Nanobody design against the cobalamin biosynthesis protein CbiX

The chemical problem at this site on CbiX, a protein from an unclassified Candidatus Omnitrophota bacterium, was one of mixed character. A helix carrying acidic, basic and amide side chains ran beside a strand with hydrophobic residues, so a binder had to cover nonpolar surface without leaving polar groups unpartnered. All structures and effects on binding described here were computed, and none was measured.

Target sequence: MKHFLVVSHGSRSPKTKQEMTALVAKLKEKVRSGQVSYAFLEIESPSIPQAVDNSVKEGAAEIVLVLNFLNPGRHVDEDVPRIVQEAQKKYPKVSFRITQPVGQHSKIVDLFLDMM

Starting nanobody sequence: DVQLQASGGGSVQAGGSLRLSCVASQNINNFLLMGWYRQVPGSQRERVALIYQDGSNYAGSVEGRFTISRDNAKNSIYLQMNNLKPEDSAVYYCRAMNKNDYWGQGTQVTVSS

Modelled complex:
Amino acid sequence: MKHFLVVSHGSRSPKTKQEMTALVAKLKEKVRSGQVSYAFLEIESPSIPQAVDNSVKEGAAEIVLVLNFLNPGRHVDEDVPRIVQEAQKKYPKVSFRITQPVGQHSKIVDLFLDMM
Amino acid sequence: DVQLQASGGGSVQAGGSLRLSCVASQNINNFLLMGWYRQVPGSQRERVALIYQDGSNYAGSVEGRFTISRDNAKNSIYLQMNNLKPEDSAVYYCRAMNKNDYWGQGTQVTVSS
């Protein structure tokens, strides 16, 4: 079973989790197979390790971390990969994949044009 | 255990091109992350380009000039470097990460004005 974890930085604002809950609900409506949840790099729960643990408990064989970040940087290039590296050691039978940040996807230009 | 062999460096005049290659000793689909970094003596390594399953990202200083690519059949990634500038001079390292973090030995790129 494939699980998608939408990863965000996290913040002290309770609005951040509310926004992620809404985004995940919309993604669930459109995903044809697999489970969708969210995780936070810092500050908020669930953390990435907690979200991975929960996905494995729910029977995940593959976990895809979808990076809800606009740009590359230390979090995208180092912090998230190192956390996932530890998850691979903990769950060697689970397949892990990390996406590029959503802001680097080729459709980002279309998104901006739609908002203009 | 994983070995990464980087090659393709050399000396070139500004405006020239070079193509770097990195051959991995195992299937490159098994890595979480692959890419190219560079280092000038006395500085930290900096990201040049990362490659994902369906995309790539670049440092701002090389965007539009450099292209990262992969060939799964040859277990290789490449860095095509066009319109080279003296500030691109560095040792270029390929990187691959799975449960461990692997670096190639580096290949020197020197761009003269």

Residues were numbered sequentially along each chain, without an antibody numbering scheme. Each round changed the nanobody alone and was compared with the working design, the best one up to that point.

In round 1, introducing methionine in place of Gly55 and leucine in place of Asn98 gave far looser predicted binding. Gly55, in CDR2, had only grazed the target's Gln100, while Asn98, in CDR3, had made a backbone hydrogen bond to the target's Gln85. The variant could not be placed reliably on the target and was dropped. Glycine may have permitted a turn that methionine strained.

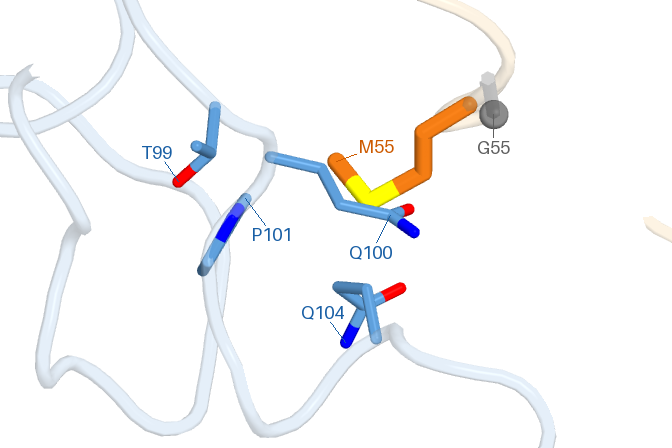
Methionine in place of Gly55, laid onto the earlier pose near the target's Thr99, Gln100 and Pro101, with the old side chain gray, the new one orange and target residues blue. In every panel, a dashed line is a polar contact in that particular model; the text goes by what most predictions agree on, which may be fewer bonds.

Round 2 put glutamine in place of Tyr52, tyrosine in place of Ser56 and leucine in place of Lys99, which was expected to lower affinity sharply. Tyr52, in CDR2, had rested on the target's Thr99 and Gln100, and Ser56 had brushed Gln100. Lys99, in CDR3, had made backbone hydrogen bonds to the target's Gln85 and Gln88. No dependable complex emerged, so the starting design stayed.

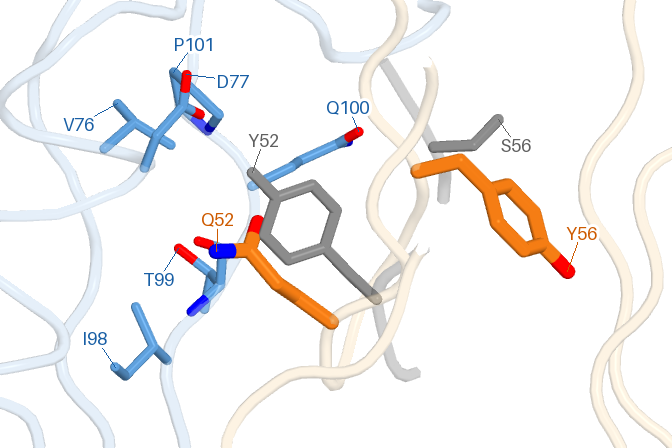
Glutamine in place of Tyr52 and tyrosine in place of Ser56, near the target's Ile98, Thr99 and Gln100.

For the round 3 binder, carrying phenylalanine in place of Leu32, isoleucine in place of Leu33 and alanine in place of Lys99, predicted association was favored over the working design. In CDR1, Phe32 kept leucine's contacts with the target's Val84, Gln88 and Phe96 and added Gln85 and Ile98, while Ile33 stayed on Pro81. Ala99 lay against Gln88 without lysine's hydrogen bonds. The binder's Tyr52 reached the target's Ile98, and its Asp101 lost a salt bridge to Arg82. A broad ring plausibly filled the nonpolar patch between helix and strand better, though no change was tested alone. All three were carried forward.

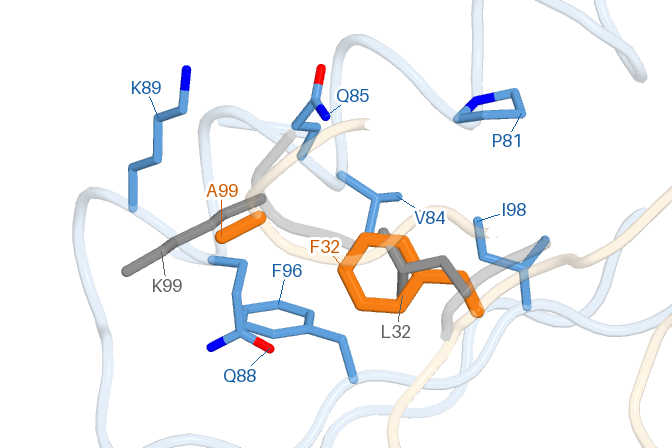
Phenylalanine in place of Leu32 and alanine in place of Lys99, with the target's Val84, Gln88, Phe96 and Ile98.

When round 4 introduced isoleucine in place of Leu50, arginine in place of Tyr52 and aspartate in place of Asn57, all in CDR2, modelled binding became much looser. Ile50 drew back from the target's Asp77, and Arg52 kept Ile98 but lost Thr99 and Gln100. Asn57 had hydrogen-bonded to Asp77, whereas Asp57 set a negative charge beside it, probably causing repulsion. None was kept.

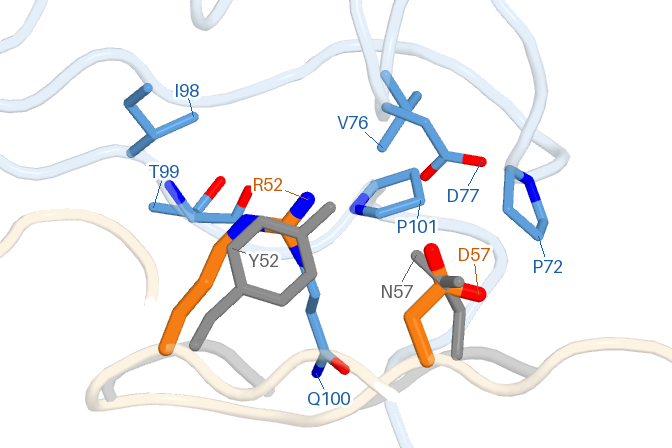
Arginine in place of Tyr52 and aspartate in place of Asn57, with the target's Pro72, Asp77 and Ile98.

Round 5 tried serine in place of Gly55, threonine in place of Ser56 and asparagine in place of Asp101, a set expected to reduce affinity greatly. The CDR2 pair had scarcely met the target's Gln100, and Asp101, in CDR3, had scarcely met Gln85. Such faint contacts did not explain why no credible pose was found. The changes were discarded.

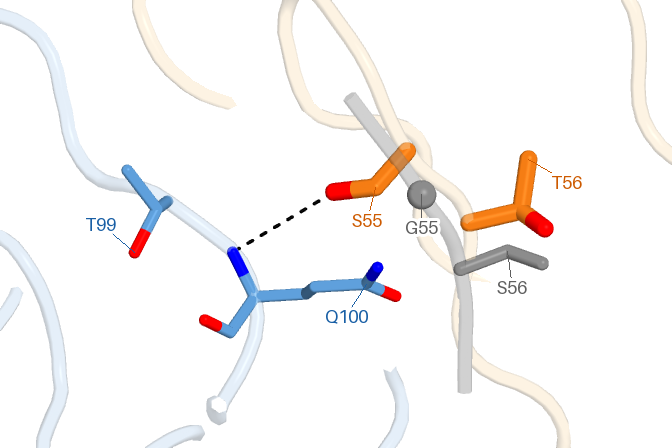
Serine in place of Gly55 and threonine in place of Ser56, beside the target's Thr99 and Gln100.

With valine in place of Phe32, tryptophan in place of Tyr52 and glutamate in place of Asp54 in round 6, computed association was strongly disfavored. The variant had no trustworthy pose and was set aside. Valine may have been too small for the patch around the target's Phe96, or tryptophan too large for tyrosine's spot. Asp54, in CDR2, had touched the target's Thr99 and hydrogen-bonded with Gln100.

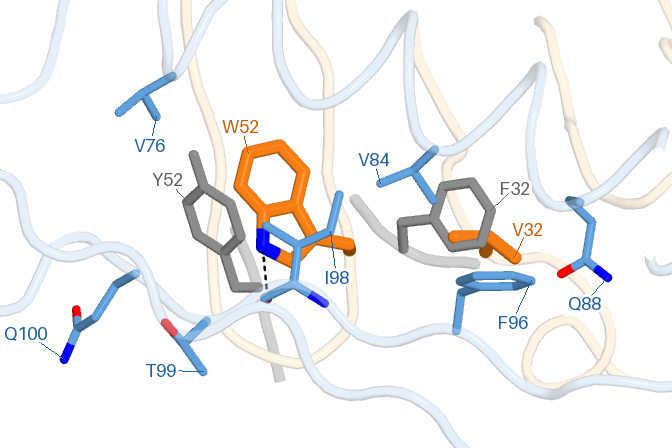
Valine in place of Phe32 and tryptophan in place of Tyr52, near the target's Val84, Phe96 and Ile98.

Introducing phenylalanine in place of both Tyr52 and Asp54 in round 7 loosened predicted binding. Phe52 kept tyrosine's contacts and added the target's Val76. Phe54 made a backbone-to-backbone hydrogen bond with the target's Gln100 but lost Thr99 and aspartate's side-chain bonding. Removing polar groups here apparently cost more than the extra packing returned, and the working design stood.

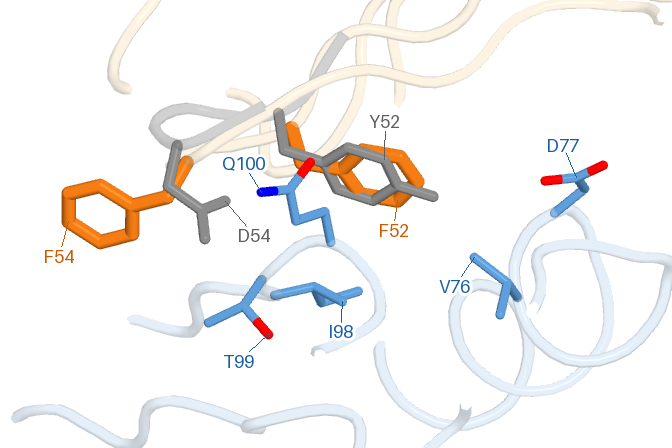
Phenylalanine in place of Tyr52 and of Asp54, with the target's Val76, Thr99 and Gln100.

In round 8, tyrosine in place of both Phe32 and Gln53 was expected to leave affinity about intact. Tyr32 preserved the ring's packing and hydrogen-bonded to the target's Gln88. Tyr53, in CDR2, kept the target's Arg97, reached Val64 and Thr99, and hydrogen-bonded to Lys2 and the Ile98 backbone. However, the target's Asp77 lost its salt bridge with framework residue Arg47 and its contact with the binder's Leu50. Gains and losses may have cancelled, and neither change was adopted.

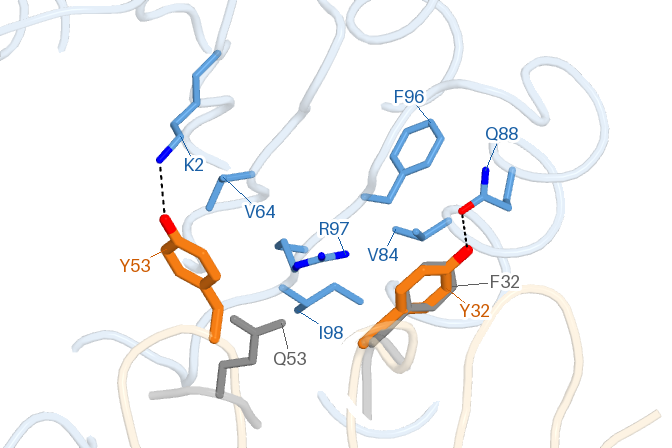
Tyrosine in place of Phe32 and of Gln53, with the target's Lys2, Gln88, Phe96 and Arg97.

For the round 9 binder, with asparagine in place of Phe32, phenylalanine in place of Leu50 and tyrosine in place of Ala99, modelled association was heavily disfavored. No convincing complex formed, and the set was dropped. A small amide was probably a poor cover for the target's Val84 and Phe96, and the new rings may have crowded its Asp77 and Gln88.

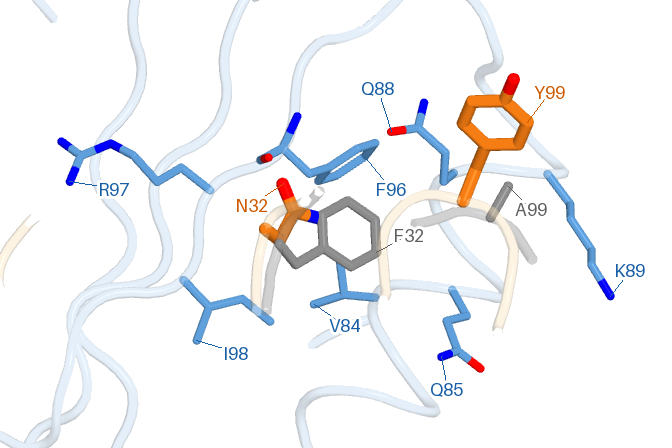
Asparagine in place of Phe32 and tyrosine in place of Ala99, near the target's Val84, Gln88 and Phe96.

Round 10 introduced arginine in place of Tyr52, phenylalanine in place of Ala99 and leucine in place of Asp101, and predicted binding was far looser. Without a reliable pose, the cause stayed uncertain. The variant gave up the ring on the target's Ile98 and put greasy side chains near its polar Gln85 and Gln88. It was not kept.

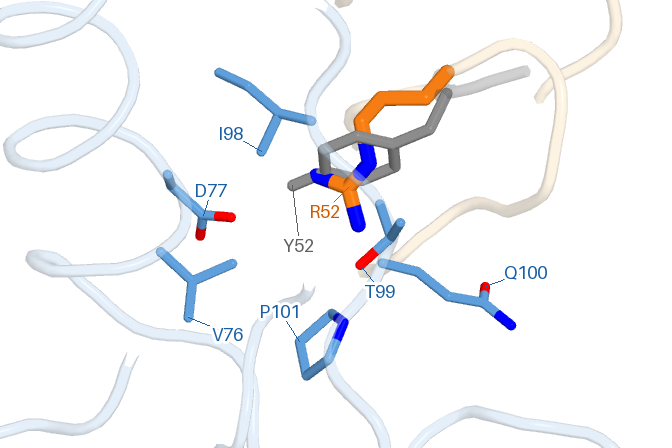
Arginine in place of Tyr52, near the target's Ile98, Thr99 and Gln100.

Aspartate in place of Ala99 and serine in place of Asp101, in round 11, were expected to leave affinity much as it was. Asp99 lay against the target's Gln88 and Lys89, and Ser101 hydrogen-bonded to Gln85. Small polar residues seemed compatible with this face of the helix, but the working design was retained.

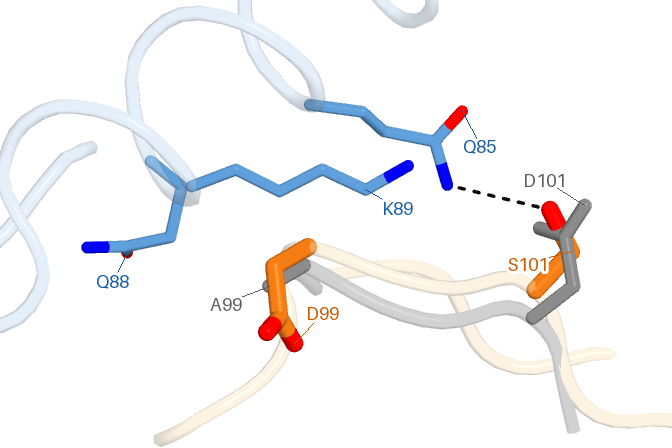
Aspartate in place of Ala99 and serine in place of Asp101, with the target's Gln85, Gln88 and Lys89.

For the round 12 binder, carrying phenylalanine in place of Tyr52, glutamate in place of Asp54 and aspartate in place of Asn100, predicted association was on par with the working design. Phe52 again reached the target's Val76, while Glu54 gave up aspartate's hydrogen bonds to Gln100. Backbone hydrogen bonds appeared from the binder's Ser56 to the target's Gln100, and from Asp100, in CDR3, to Gln85. Nothing was carried forward.

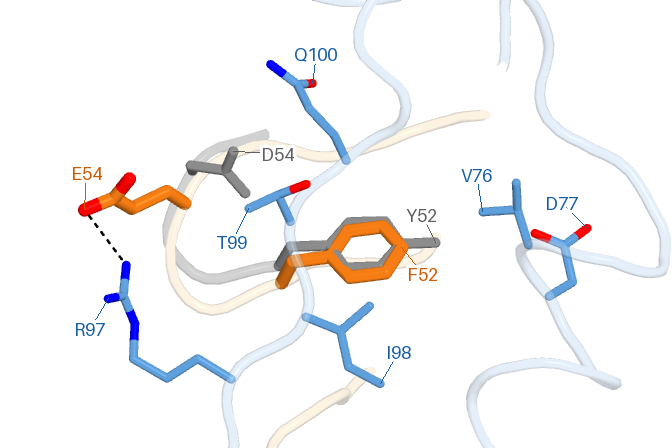
Phenylalanine in place of Tyr52 and glutamate in place of Asp54, with the target's Val76, Arg97 and Gln100.

Introducing serine in place of Phe32 and methionine in place of Asp101 in round 13 gave much looser computed binding. The variant found no secure placement and was rejected. Serine would likely leave the target's Val84, Phe96 and Ile98 uncovered, although methionine near its Gln85 could also have contributed.

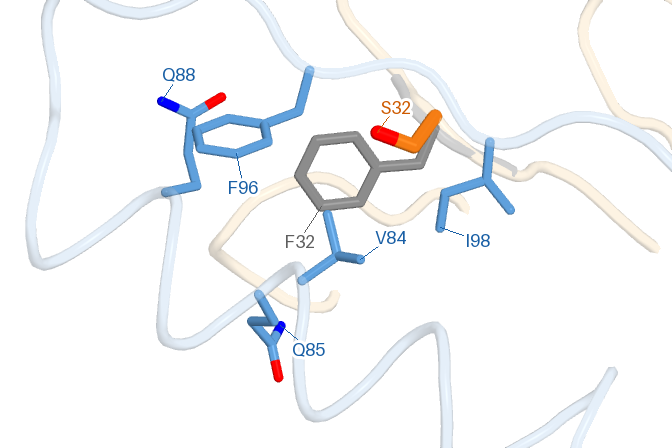
Serine in place of Phe32, laid onto the earlier pose near the target's Val84, Phe96 and Ile98.

In round 14, glutamate in place of Asp54 and aspartate in place of Asn100 were expected to raise affinity. Glu54 only skimmed the target's Gln100, but the binder's Ser56 gained a backbone hydrogen bond to it, as Asp100 did to Gln85. Both changes entered the working design. This variant differed from round 12 only in retaining Tyr52, which suggested that the tyrosine hydroxyl mattered, although the contacts did not show why.

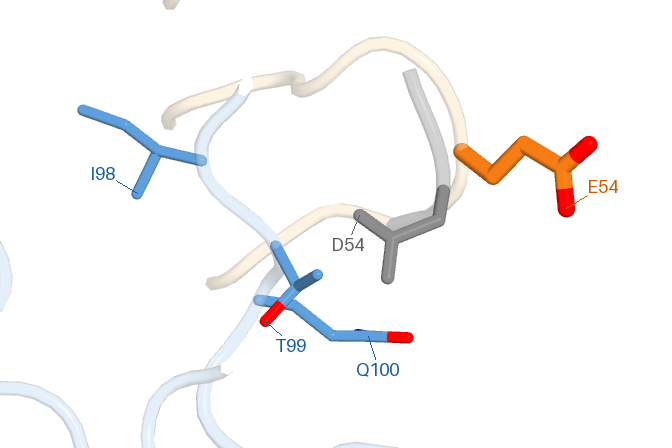
Glutamate in place of Asp54, beside the target's Ile98, Thr99 and Gln100.

With leucine in place of Ile33 and alanine in place of Ser56 in round 15, modelled association was favored over the working design. The restored Leu33 still sat on the target's Pro81, and Ala56 kept the backbone hydrogen bond to Gln100, which needed no serine hydroxyl. The binder's Phe32 gained Pro81 and its Met97 gained Arg82, while backbone bonding to the target's Gln85 moved from Asn98 and Asp100 to Ala99. The loops may have settled more snugly on the helix. Both changes were kept.

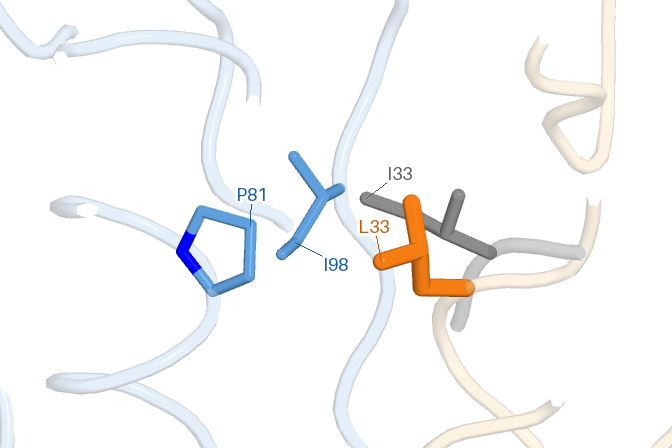
Leucine in place of Ile33, with the target's Pro81 and Ile98.

When round 16 introduced tyrosine in place of Arg95 and serine in place of Asp100, predicted binding loosened greatly. Arg95, in CDR3, had formed a salt bridge with the target's Glu78 despite lying near its like-charged Arg82, whereas Tyr95 merely grazed Arg82. Ser100 made a backbone hydrogen bond to Gln85, but the binder's Tyr52 and Ala56 lost hold of the target's Gln100. The salt bridge was plausibly worth more than relief from repulsion, and the pair was dropped.

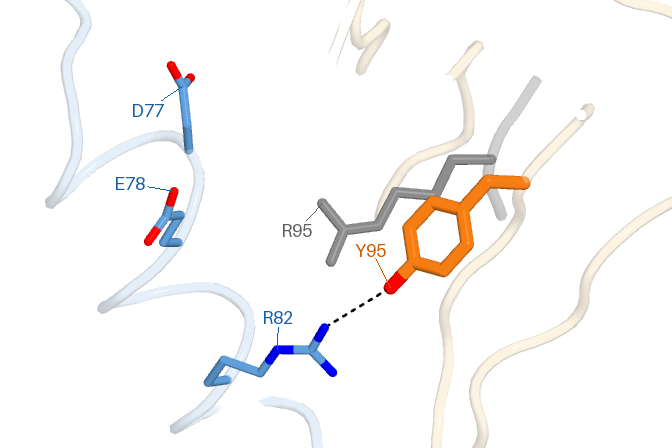
Tyrosine in place of Arg95, with the target's Asp77, Glu78 and Arg82.

Round 17 put lysine in place of Arg95, tyrosine in place of Ala99 and histidine in place of Asp101, which was expected to lower affinity steeply. No reliable pose was obtained, and the working design stayed. Asp101 had by then regained its salt bridge with the target's Arg82, which histidine could not reproduce. Lysine kept the charge near Glu78 with less reach, and tyrosine added bulk beside Gln88.

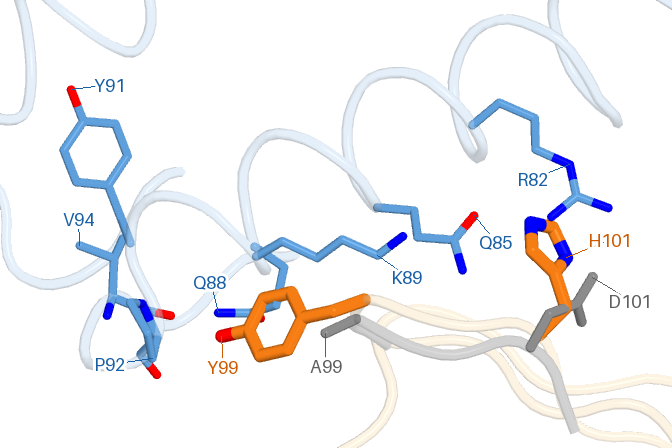
Tyrosine in place of Ala99 and histidine in place of Asp101, laid onto the earlier pose near the target's Arg82, Gln85 and Gln88.

The best design overall came from round 15 and differed from the start by Phe32, Glu54, Ala56, Ala99 and Asp100. Its predicted binding was far better than the starting nanobody's, with moderate confidence in the modelled interface.

Final nanobody sequence: DVQLQASGGGSVQAGGSLRLSCVASQNINNFFLMGWYRQVPGSQRERVALIYQEGANYAGSVEGRFTISRDNAKNSIYLQMNNLKPEDSAVYYCRAMNADDYWGQGTQVTVSS

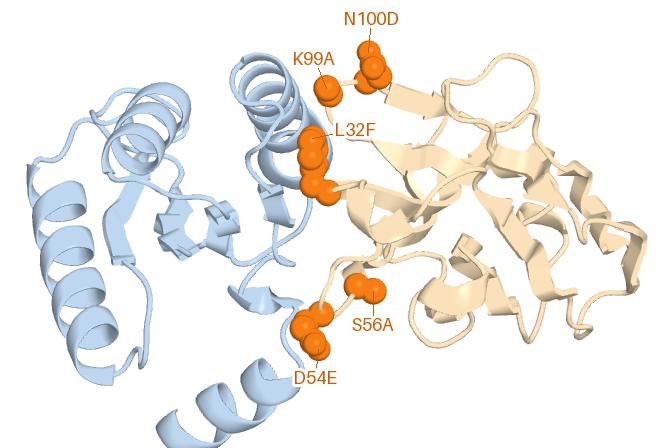
The whole final complex, with the target pale blue, the binder pale orange and side chains that differ from the start as orange spheres.

The predictions favored an aromatic ring at binder position 32 over the target's Val84, Phe96 and Ile98, with Leu33 and Met97 against Pro81, and tyrosine at position 52 along the target's Ile98 to Gln100. They favored complementary partners for the helix: the binder's Arg47 and Asn57 for Asp77, Arg95 for Glu78, and Asp101 for Arg82, although serine was tolerated at 101 in one pairing. Compact residues suited binder positions 56 and 99, which hydrogen-bonded through the backbone. The choices to avoid, each seen only alongside other changes, were small residues at 32, nonaromatic residues at 52, an acid facing the target's Asp77, replacement of Gly55 or Arg95, and bulky hydrophobic or aromatic side chains at 99 and 101.